The starting design was an antibody Fv against survivin from Decapoda, with its heavy chain (HC) lying along a target helix and its light chain (LC) beside a neighbouring loop. Nothing was assayed: the structures and all effects on binding were model predictions.

The target sequence: MTDKNIFEMSAYEKRLKSFKKWPFSSDTGMSKEKMAAAGFYFTGSKKEPDLAKCFVCLKELDGWEEDDDPWDEHKKHAPYCQFIQLNKSEDTMTFQDMYDLEMHRQCNMITKILKKKLEEFKKQAEATREVLQSLV

The starting Fv: VH: EVKLVESGGGLVKPGGSLKLSCAASGFDFILYKMSWVRQSPEKRLEWVAEVHPVLGITYYPDTVTGRFTISRDNAKNILYLEMSSLRSEDTAMYYCTRPGDGEEPDNALDYWGQGTLVTVSA VL: DILLTQSPASLSASVGETVTITCRASENINIYLAWYQQKQGKSPQLLVYNANKLAEGVPSRFSGSGSDTQFSLKINTLQPEDFGTYYCQHYTLNPWTFGGGTKLEIK

Predicted starting complex, target first:
């Protein structure tokens, strides 16, 4: 179960284009260009109009303010993010840098799926245990 | 609960090699990054290796790059540190540590083993 | 690399006193600083993370503060079990580094 849009979001231009109804103007520190440069793509809706997600660490953030800096907010809320750790603009990335980011992205996705599957397994195992105990 | 138990320390000559192990229990090992932190005789702490849950992703500071190899066996819940080309400055207590999962306690090192002593001397 | 400078390197205090230990970062690390306590002959234990959040089970007499480049750990009403060495550590850009430690001794 993979999100096909997240593969596309490894490209800056695709992340930038995702910000269709972004509520902050380009004159602010919260421009869609700065959001995309900080690794975010738009996942918002009418109910959550400023929801954005990092293509690498998968962290979702909302509640942005005009005086925020997308890079600093990303670093504040997800210091473990490998895009933040690399600390390079995308136009200066080597092929090795891009390969390493993709490996981290895949690891993050696999770990998230494993966590969900383990939680489901533990929940089912507990329910089975309760049924078996009720037969005593 | 969470338990980390290191082993494999000992005395080794300069240029030698040693492999440390850490047996992990009480948590879903495959969901966590794991790290090694060492403490010198002068009591300085240094983060020396990190391995991610899957795909063999690792990090090393420059002080040990090319000499140390961290790895994990997710089936057995064991973390390893292979050390080669050992120098006297590698003498330290080596701790197995578990960083947080990025939520609580963020990426701080929330569990530490008892440590295993590595001494490098002629 | 980001350098963390702790001060003082050591201090002596009596049970019941309040002490403050500081940690200064060479670069802006926002809130990404942890404090560890190491008692004699033991491994370090997490006290504080993200500058001011107490780890589970840590007494409320401990408190962290600061951001960016200046951080403090305050210990109110020292208890006998609080003597030992305290380390700060950042987890922003690799490599993650530790401060040099502050040894808290009984007066």
């Amino acid at each position: 179960m993979t999100d096909k849009n997240i593969f596309e979001m490894s490209a800056y231009e695709k992340r930038l284009k995702s910000f269709k109804k972004w509520p902050f103007s380009s004159d602010t520190g919260m421009s869609k260009e700065k959001m995309a440069a900080a690794g975010f793509y738009f996942t918002g809706s009418k109910k959550e109009p400023d929801l954005a997600k990092c293509f690498v660490c998968l962290k979702e953030l909302d509640g942005w303010e005009e005086d925020d800096d997308p890079w600093d907010e990303h670093k504040k809320h997800a210091p473990y993010c490998q895009f933040i750790q690399l600390n390079k603009s995308e136009d200066t990335m080597t092929f090795q840098d891009m390969y390493d980011l993709e490996m981290h992205r895949q690891c993050n996705m696999i770990t998230k799926i494993l966590k969900k599957k383990l939680e489901e397994f533990k929940k089912q195992a507990e329910a089975t245990r309760e049924v078996l105990q009720s037969l005593v | 609960e969470v338990k980390l138990v290191e082993s494999g320390g000992g005395l080794v000559k300069p240029g030698g090699s040693l492999k440390l192990s850490c047996a992990a229990s009480g948590f879903d090992f495959i969901l966590y990054k794991m790290s090694w932190v060492r403490q010198s005789p002068e009591k300085r702490l240094e983060w020396v290796a990190e391995v991610h849950p899957v795909l063999g992703i690792t990090y090393y500071p420059d002080t040990v790059t090319g000499r140390f190899t961290i790895s994990r066996d997710n089936a057995k819940n064991i973390l390893y540190l292979e050390m080669s080309s050992l120098r006297s400055e590698d003498t330290a207590m080596y701790y197995c540590t578990r960083p947080g999962d990025g939520e609580e306690p963020d990426n701080a090192l929330d569990y530490w083993g008892q440590g295993t002593l590595v001494t490098v001397s002629a | 690399d980001i350098l963390l400078t702790q001060s003082p390197a050591s201090l002596s205090a009596s049970v019941g006193e309040t002490v403050t230990i500081t940690c200064r970062a060479s670069e802006n690390i926002n809130i990404y600083l942890a404090w560890y306590q190491q008692k004699q002959g033991k491994s370090p234990q997490l006290l504080v993370y993200n500058a001011n959040k107490l780890a589970e089970g840590v007494p409320s007499r401990f408190s962290g503060s600061g951001s960016d480049t200046q951080f403090s750990l305050k210990i109110n009403t020292l208890q006998p079990e609080d003597f030992g060495t305290y380390y700060c550590q950042h987890y922003t850009l690799n490599p993650w580094t530790f401060g040099g430690g502050t040894k808290l001794e009984i007066k």

Numbering ran sequentially along each chain, and residues without an HC or LC prefix belong to the target. HC I30 and HC L31 rested on the helix around L114, while CDR-H2 covered M103 to I110. HC D28 and HC D101 formed salt bridges with K122 and K115, and the LC reached K76, P79 and Q85. Each mutant was compared with the template, the best design up to that point.

The binder was first changed by HC Y59I + HC G102A, and what followed was a predicted impairment. The aromatic HC Y59 had lain against H104, a contact the shorter isoleucine failed to keep. HC A102 grazed K115 instead of Y80. The lost ring was a plausible cause, though neither change was tested alone.

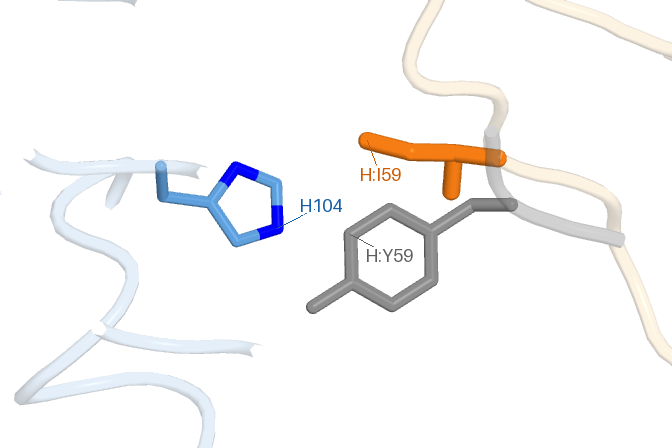
HC Y59I near H104, with old side chains gray, new ones orange and target residues blue. The close-ups each come from a single predicted structure, whose polar contacts are dashed; the text counts only contacts that most of the models share.

With LC P95S, predicted engagement improved, and this mutant became the template. Neither proline nor serine held a steady target contact, so the effect was presumably indirect, perhaps through a looser CDR-L3. HC E103 and HC D106 settled against Y80 and LC Y32 hydrogen-bonded to the P79 backbone, while CDR-H2 gave up some packing.

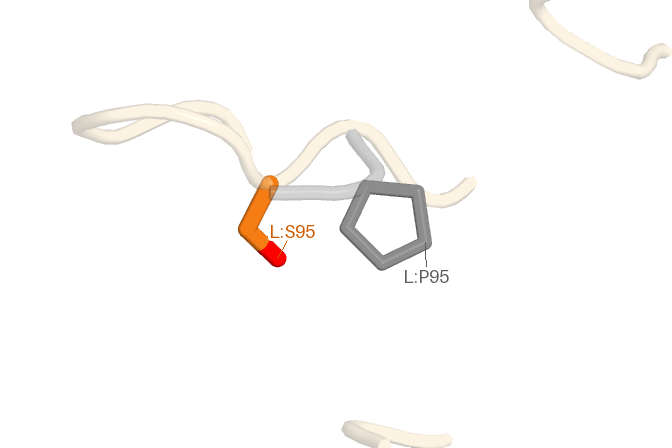
LC P95S, with the old binder overlaid on the new pose and no target residue close enough to draw.

For this binder, HC L31S + HC G102S greatly hindered predicted binding. HC L31, in CDR-H1, had nestled against L114, K115 and L118, whereas HC G102 only brushed Y80. The mutant could not be placed reliably, but a small polar serine seemed a poor substitute for leucine on that largely hydrophobic patch.

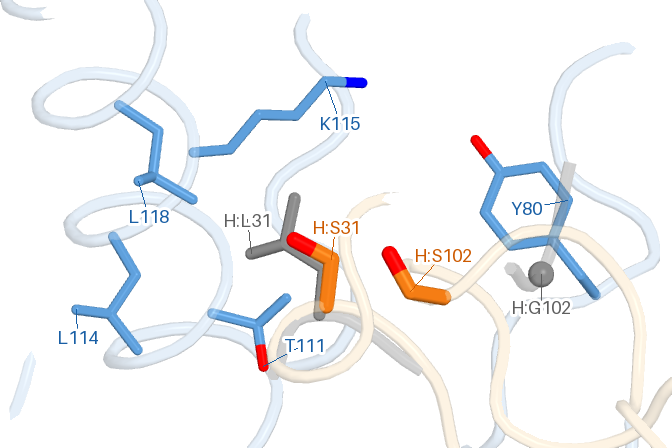
HC L31S + HC G102S overlaid on the earlier pose, with Y80, L114, K115 and L118.

It seemed that HC N107Q left predicted affinity about where it was. Both amides, in CDR-H3, merely skimmed Y80 and Q85, so the extra methylene found nothing new. The template stayed.

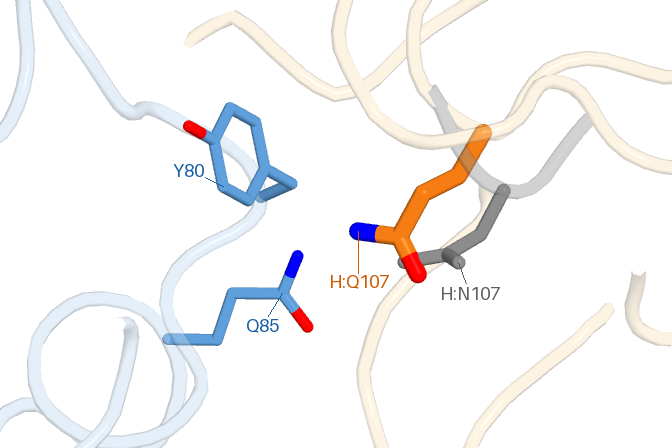
HC N107Q beside Y80 and Q85.

The thing to know about HC L31G + HC G102S was that it sharply weakened the modelled interaction. Glycine offered no side chain to L114, K115 or L118, and again no dependable pose emerged. Losing leucine was the likely cost, but both mutants at this position also carried HC G102S, which could have contributed.

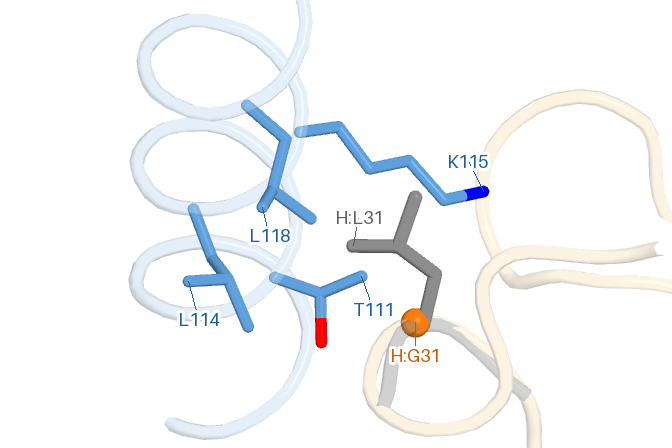
HC L31G facing T111, L114, K115 and L118.

When LC N30S + LC Y32F was applied, predicted binding went up, and both CDR-L1 changes were kept. LC S30 hydrogen-bonded to K75, which asparagine had hardly reached. Without its hydroxyl, LC F32 lost the bond to the P79 backbone, but it stayed against P79 and Q85 and added the nonpolar I84. Elsewhere, HC N107 bonded to Q85, LC I31 met K75 and LC L93 met D100. The credit could not be divided between the changes.

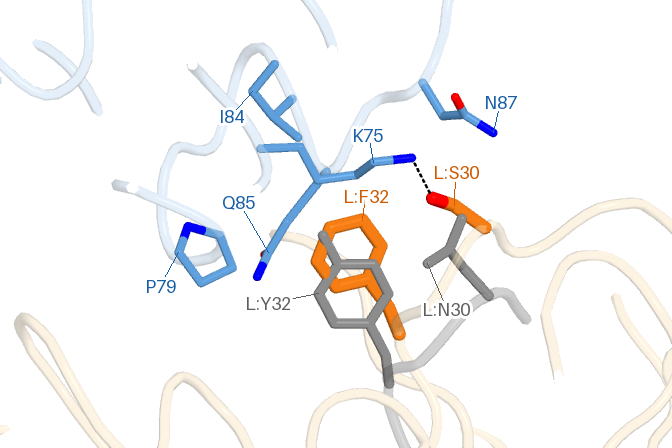
LC N30S + LC Y32F among K75, P79, I84 and Q85.

Next came HC H52Y + HC N107D, and the prediction was poorer binding. Tyrosine leaned on H104 as histidine had, but HC D107 lost the hydrogen bond to Q85. Unlike asparagine, aspartate has no side-chain donor, which may have mattered.

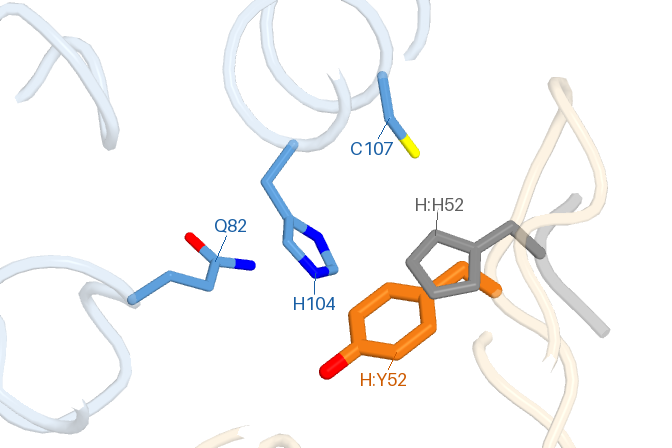
HC H52Y near Q82, H104 and C107.

Under HC E103D + LC L93R, modelled engagement was reduced. The HC acid stayed peripheral, shifting from Y80 toward K115. LC L93, in CDR-L3, had fitted among Q82, L86, D100 and H104. Arginine kept only L86, bonding to its backbone, which suggested that a long, charged side chain suited this niche poorly.

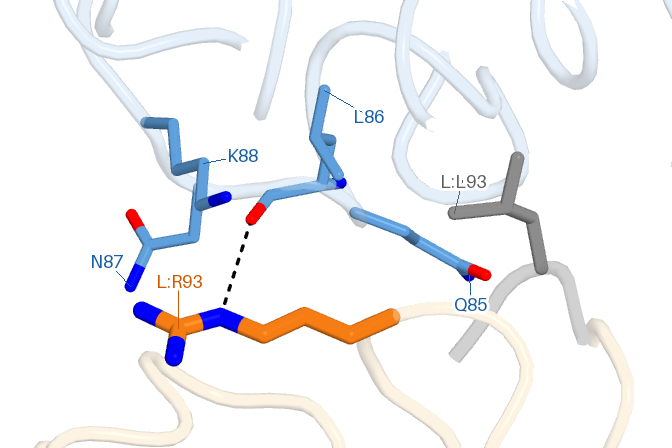
LC L93R near Q85, L86 and N87, with the old binder overlaid on the new pose.

HC D106E + LC I31L hindered binding in the model. The longer glutamate lay against P79 and Y80 but lacked aspartate's hydrogen bond to the Y80 backbone. Leucine, branching farther out than isoleucine, no longer held K75. LC L93 also slipped off D100 and H104.

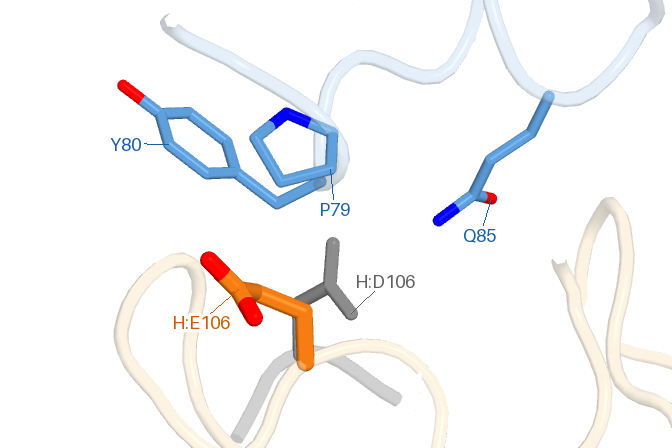
HC D106E beside P79, Y80 and Q85.

On its own, HC H52Y appeared to leave predicted affinity unchanged, and it was not kept. Either ring could sit against H104, although some CDR-H3 contacts with Y80 and Q85 faded. This pointed to HC N107D, or the combination, as the source of the earlier paired loss.

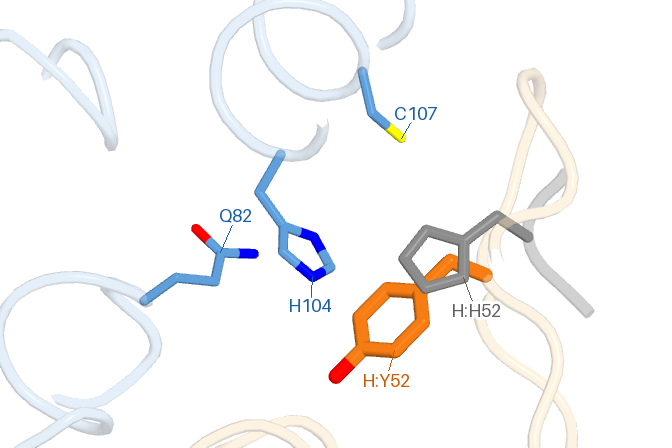
HC H52Y alone, with Q82, H104 and C107.

As for LC I31L + LC T92V, it greatly weakened the predicted interaction. Leucine again let go of K75, while valine, like threonine, scarcely met Q85. LC F32 lost I84, and HC N107 lost its bond to Q85. Isoleucine may have helped seat CDR-L1, but these contacts did not fully explain so large a drop.

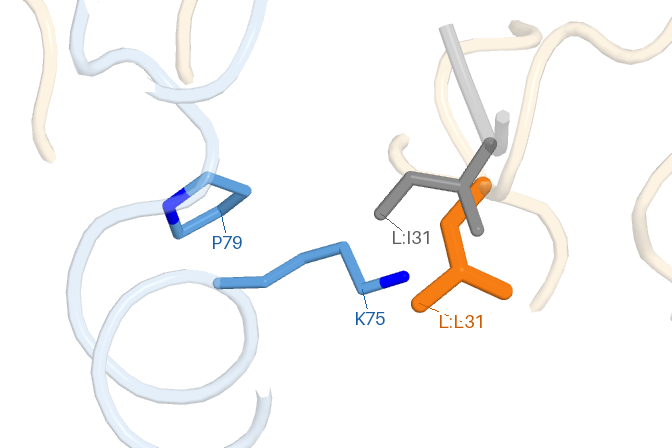
LC I31L near K75 and P79.

With LC N28V + LC F32L applied, computed binding went down. Valine gave up a marginal contact with N87. LC L32 retained P79 and Q85 but missed I84, and the bond from LC S30 to K75 disappeared. Leucine probably covered this surface less well than a broad ring.

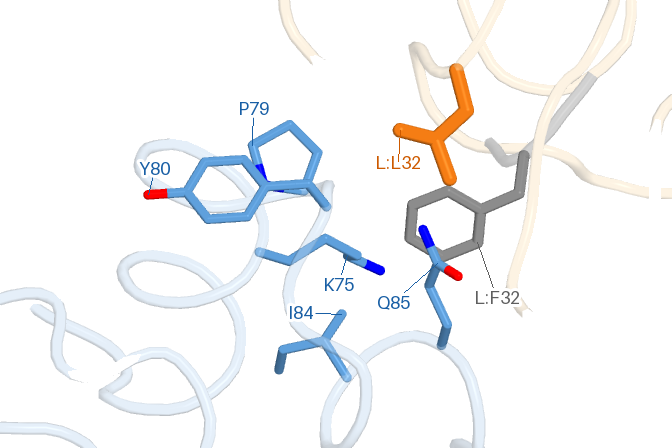
LC F32L among K75, P79, I84 and Q85.

The binder was then changed by HC L55T, and a predicted impairment followed. In CDR-H2, leucine had spanned Q106, C107 and I110, while the shorter, more polar threonine reached only C107. This single change argued for nonpolar bulk against the helix.

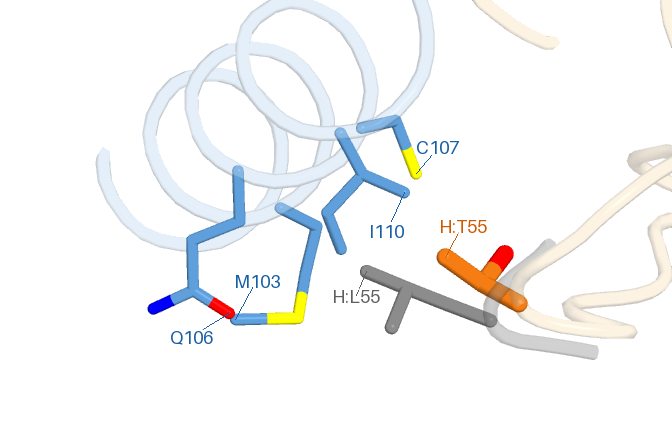
HC L55T facing Q106, C107 and I110.

Predicted engagement with HC H52M + HC D106M was comparable to that of the template, which stayed. Methionine took over the packing on H104 and on Y80 respectively. The hydrogen bond to the Y80 backbone vanished at no net cost, though new contacts from HC V54 to T111 and LC N94 to H104 may have compensated.

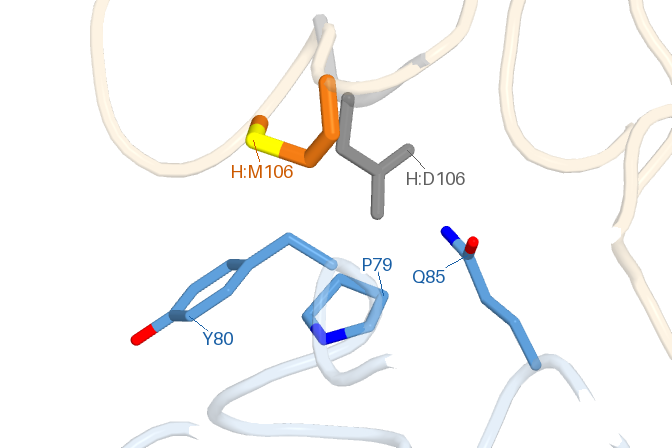
HC D106M beside P79, Y80 and Q85.

For this template, LC N28Y hindered predicted binding. Asparagine had grazed N87, and the bulkier tyrosine only grazed K75 and N87. LC L93 lost D100, but the local contacts offered no clear explanation.

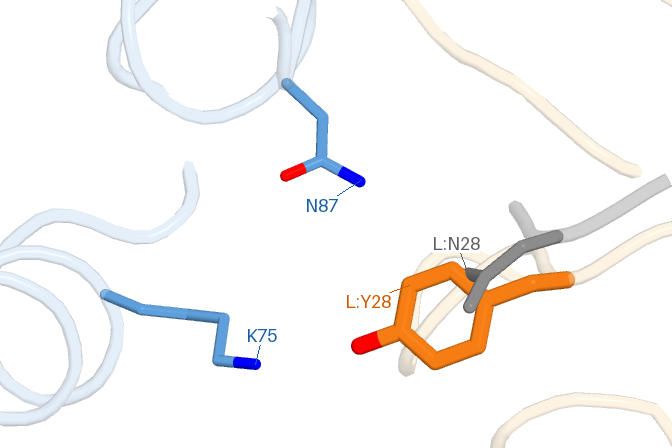
LC N28Y near K75 and N87.

It seemed that HC D106T + LC L93I left predicted affinity higher, and this mutant became the template. Threonine had no lasting target contact, and HC P105 took up the packing on Y80. LC I93 kept Q82, D100 and H104, but dropped L86 and the backbone bond to H104. The contacts did not explain the gain, and neither change was isolated.

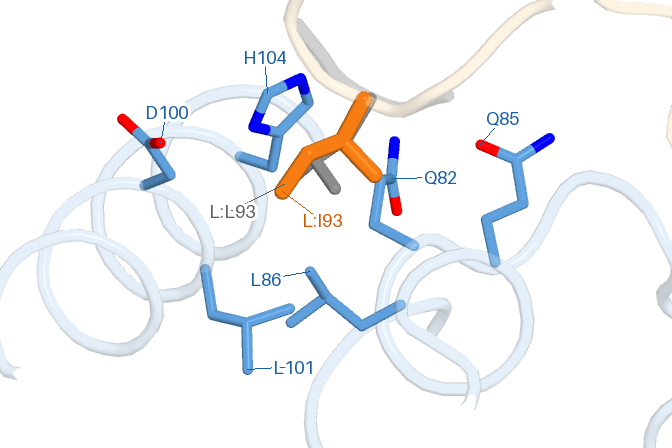
LC L93I among Q82, L86, D100 and H104.

That mutant was the best overall, carrying HC D106T + LC N30S + LC Y32F + LC L93I + LC P95S. Its predicted binding was far better than the starting design's, with moderate confidence in the interface.

The final Fv: VH: EVKLVESGGGLVKPGGSLKLSCAASGFDFILYKMSWVRQSPEKRLEWVAEVHPVLGITYYPDTVTGRFTISRDNAKNILYLEMSSLRSEDTAMYYCTRPGDGEEPTNALDYWGQGTLVTVSA VL: DILLTQSPASLSASVGETVTITCRASENISIFLAWYQQKQGKSPQLLVYNANKLAEGVPSRFSGSGSDTQFSLKINTLQPEDFGTYYCQHYTINSWTFGGGTKLEIK

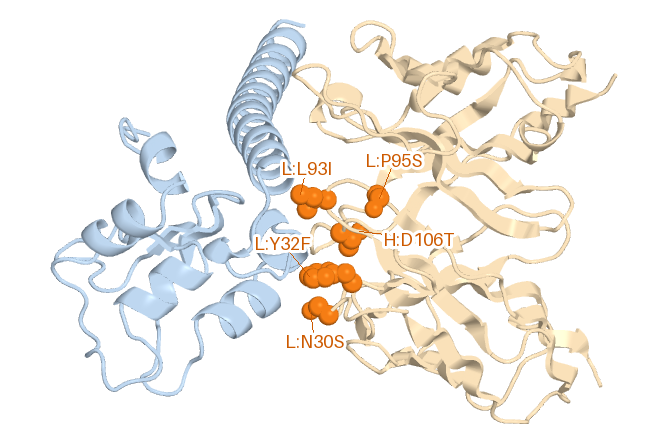
The final complex, with the target pale blue, the binder pale orange and changed side chains as orange spheres.

Along the target helix, the predictions favored hydrophobic cover: leucine at HC 31 against L114, K115 and L118, and leucine at HC 55 against Q106, C107 and I110, supported by HC I30, HC V54 and HC I57. HC D28 paired with K122, and HC Y59 ended up hydrogen-bonded to D100. HC 52 tolerated histidine, tyrosine or methionine against H104, and HC 106 did not need an acid.

Around the target loop, they favored serine at LC 30 and isoleucine at LC 31 for K75, phenylalanine at LC 32 over P79, I84 and Q85, and a neutral amide at HC 107 for Q85. LC 93 was best served by a branched aliphatic residue against Q82, D100 and H104, with serine nearby at LC 95. Once LC 93 had reached D100, every mutant that lost that contact fared worse.

The things to avoid, on these predictions, were small residues at HC 31 or HC 55, leucine at LC 31 or LC 32, tyrosine at LC 28, arginine at LC 93 and aspartate at HC 107. Of these, only HC L55T and LC N28Y were tried alone, so the other warnings remained inferences from paired changes.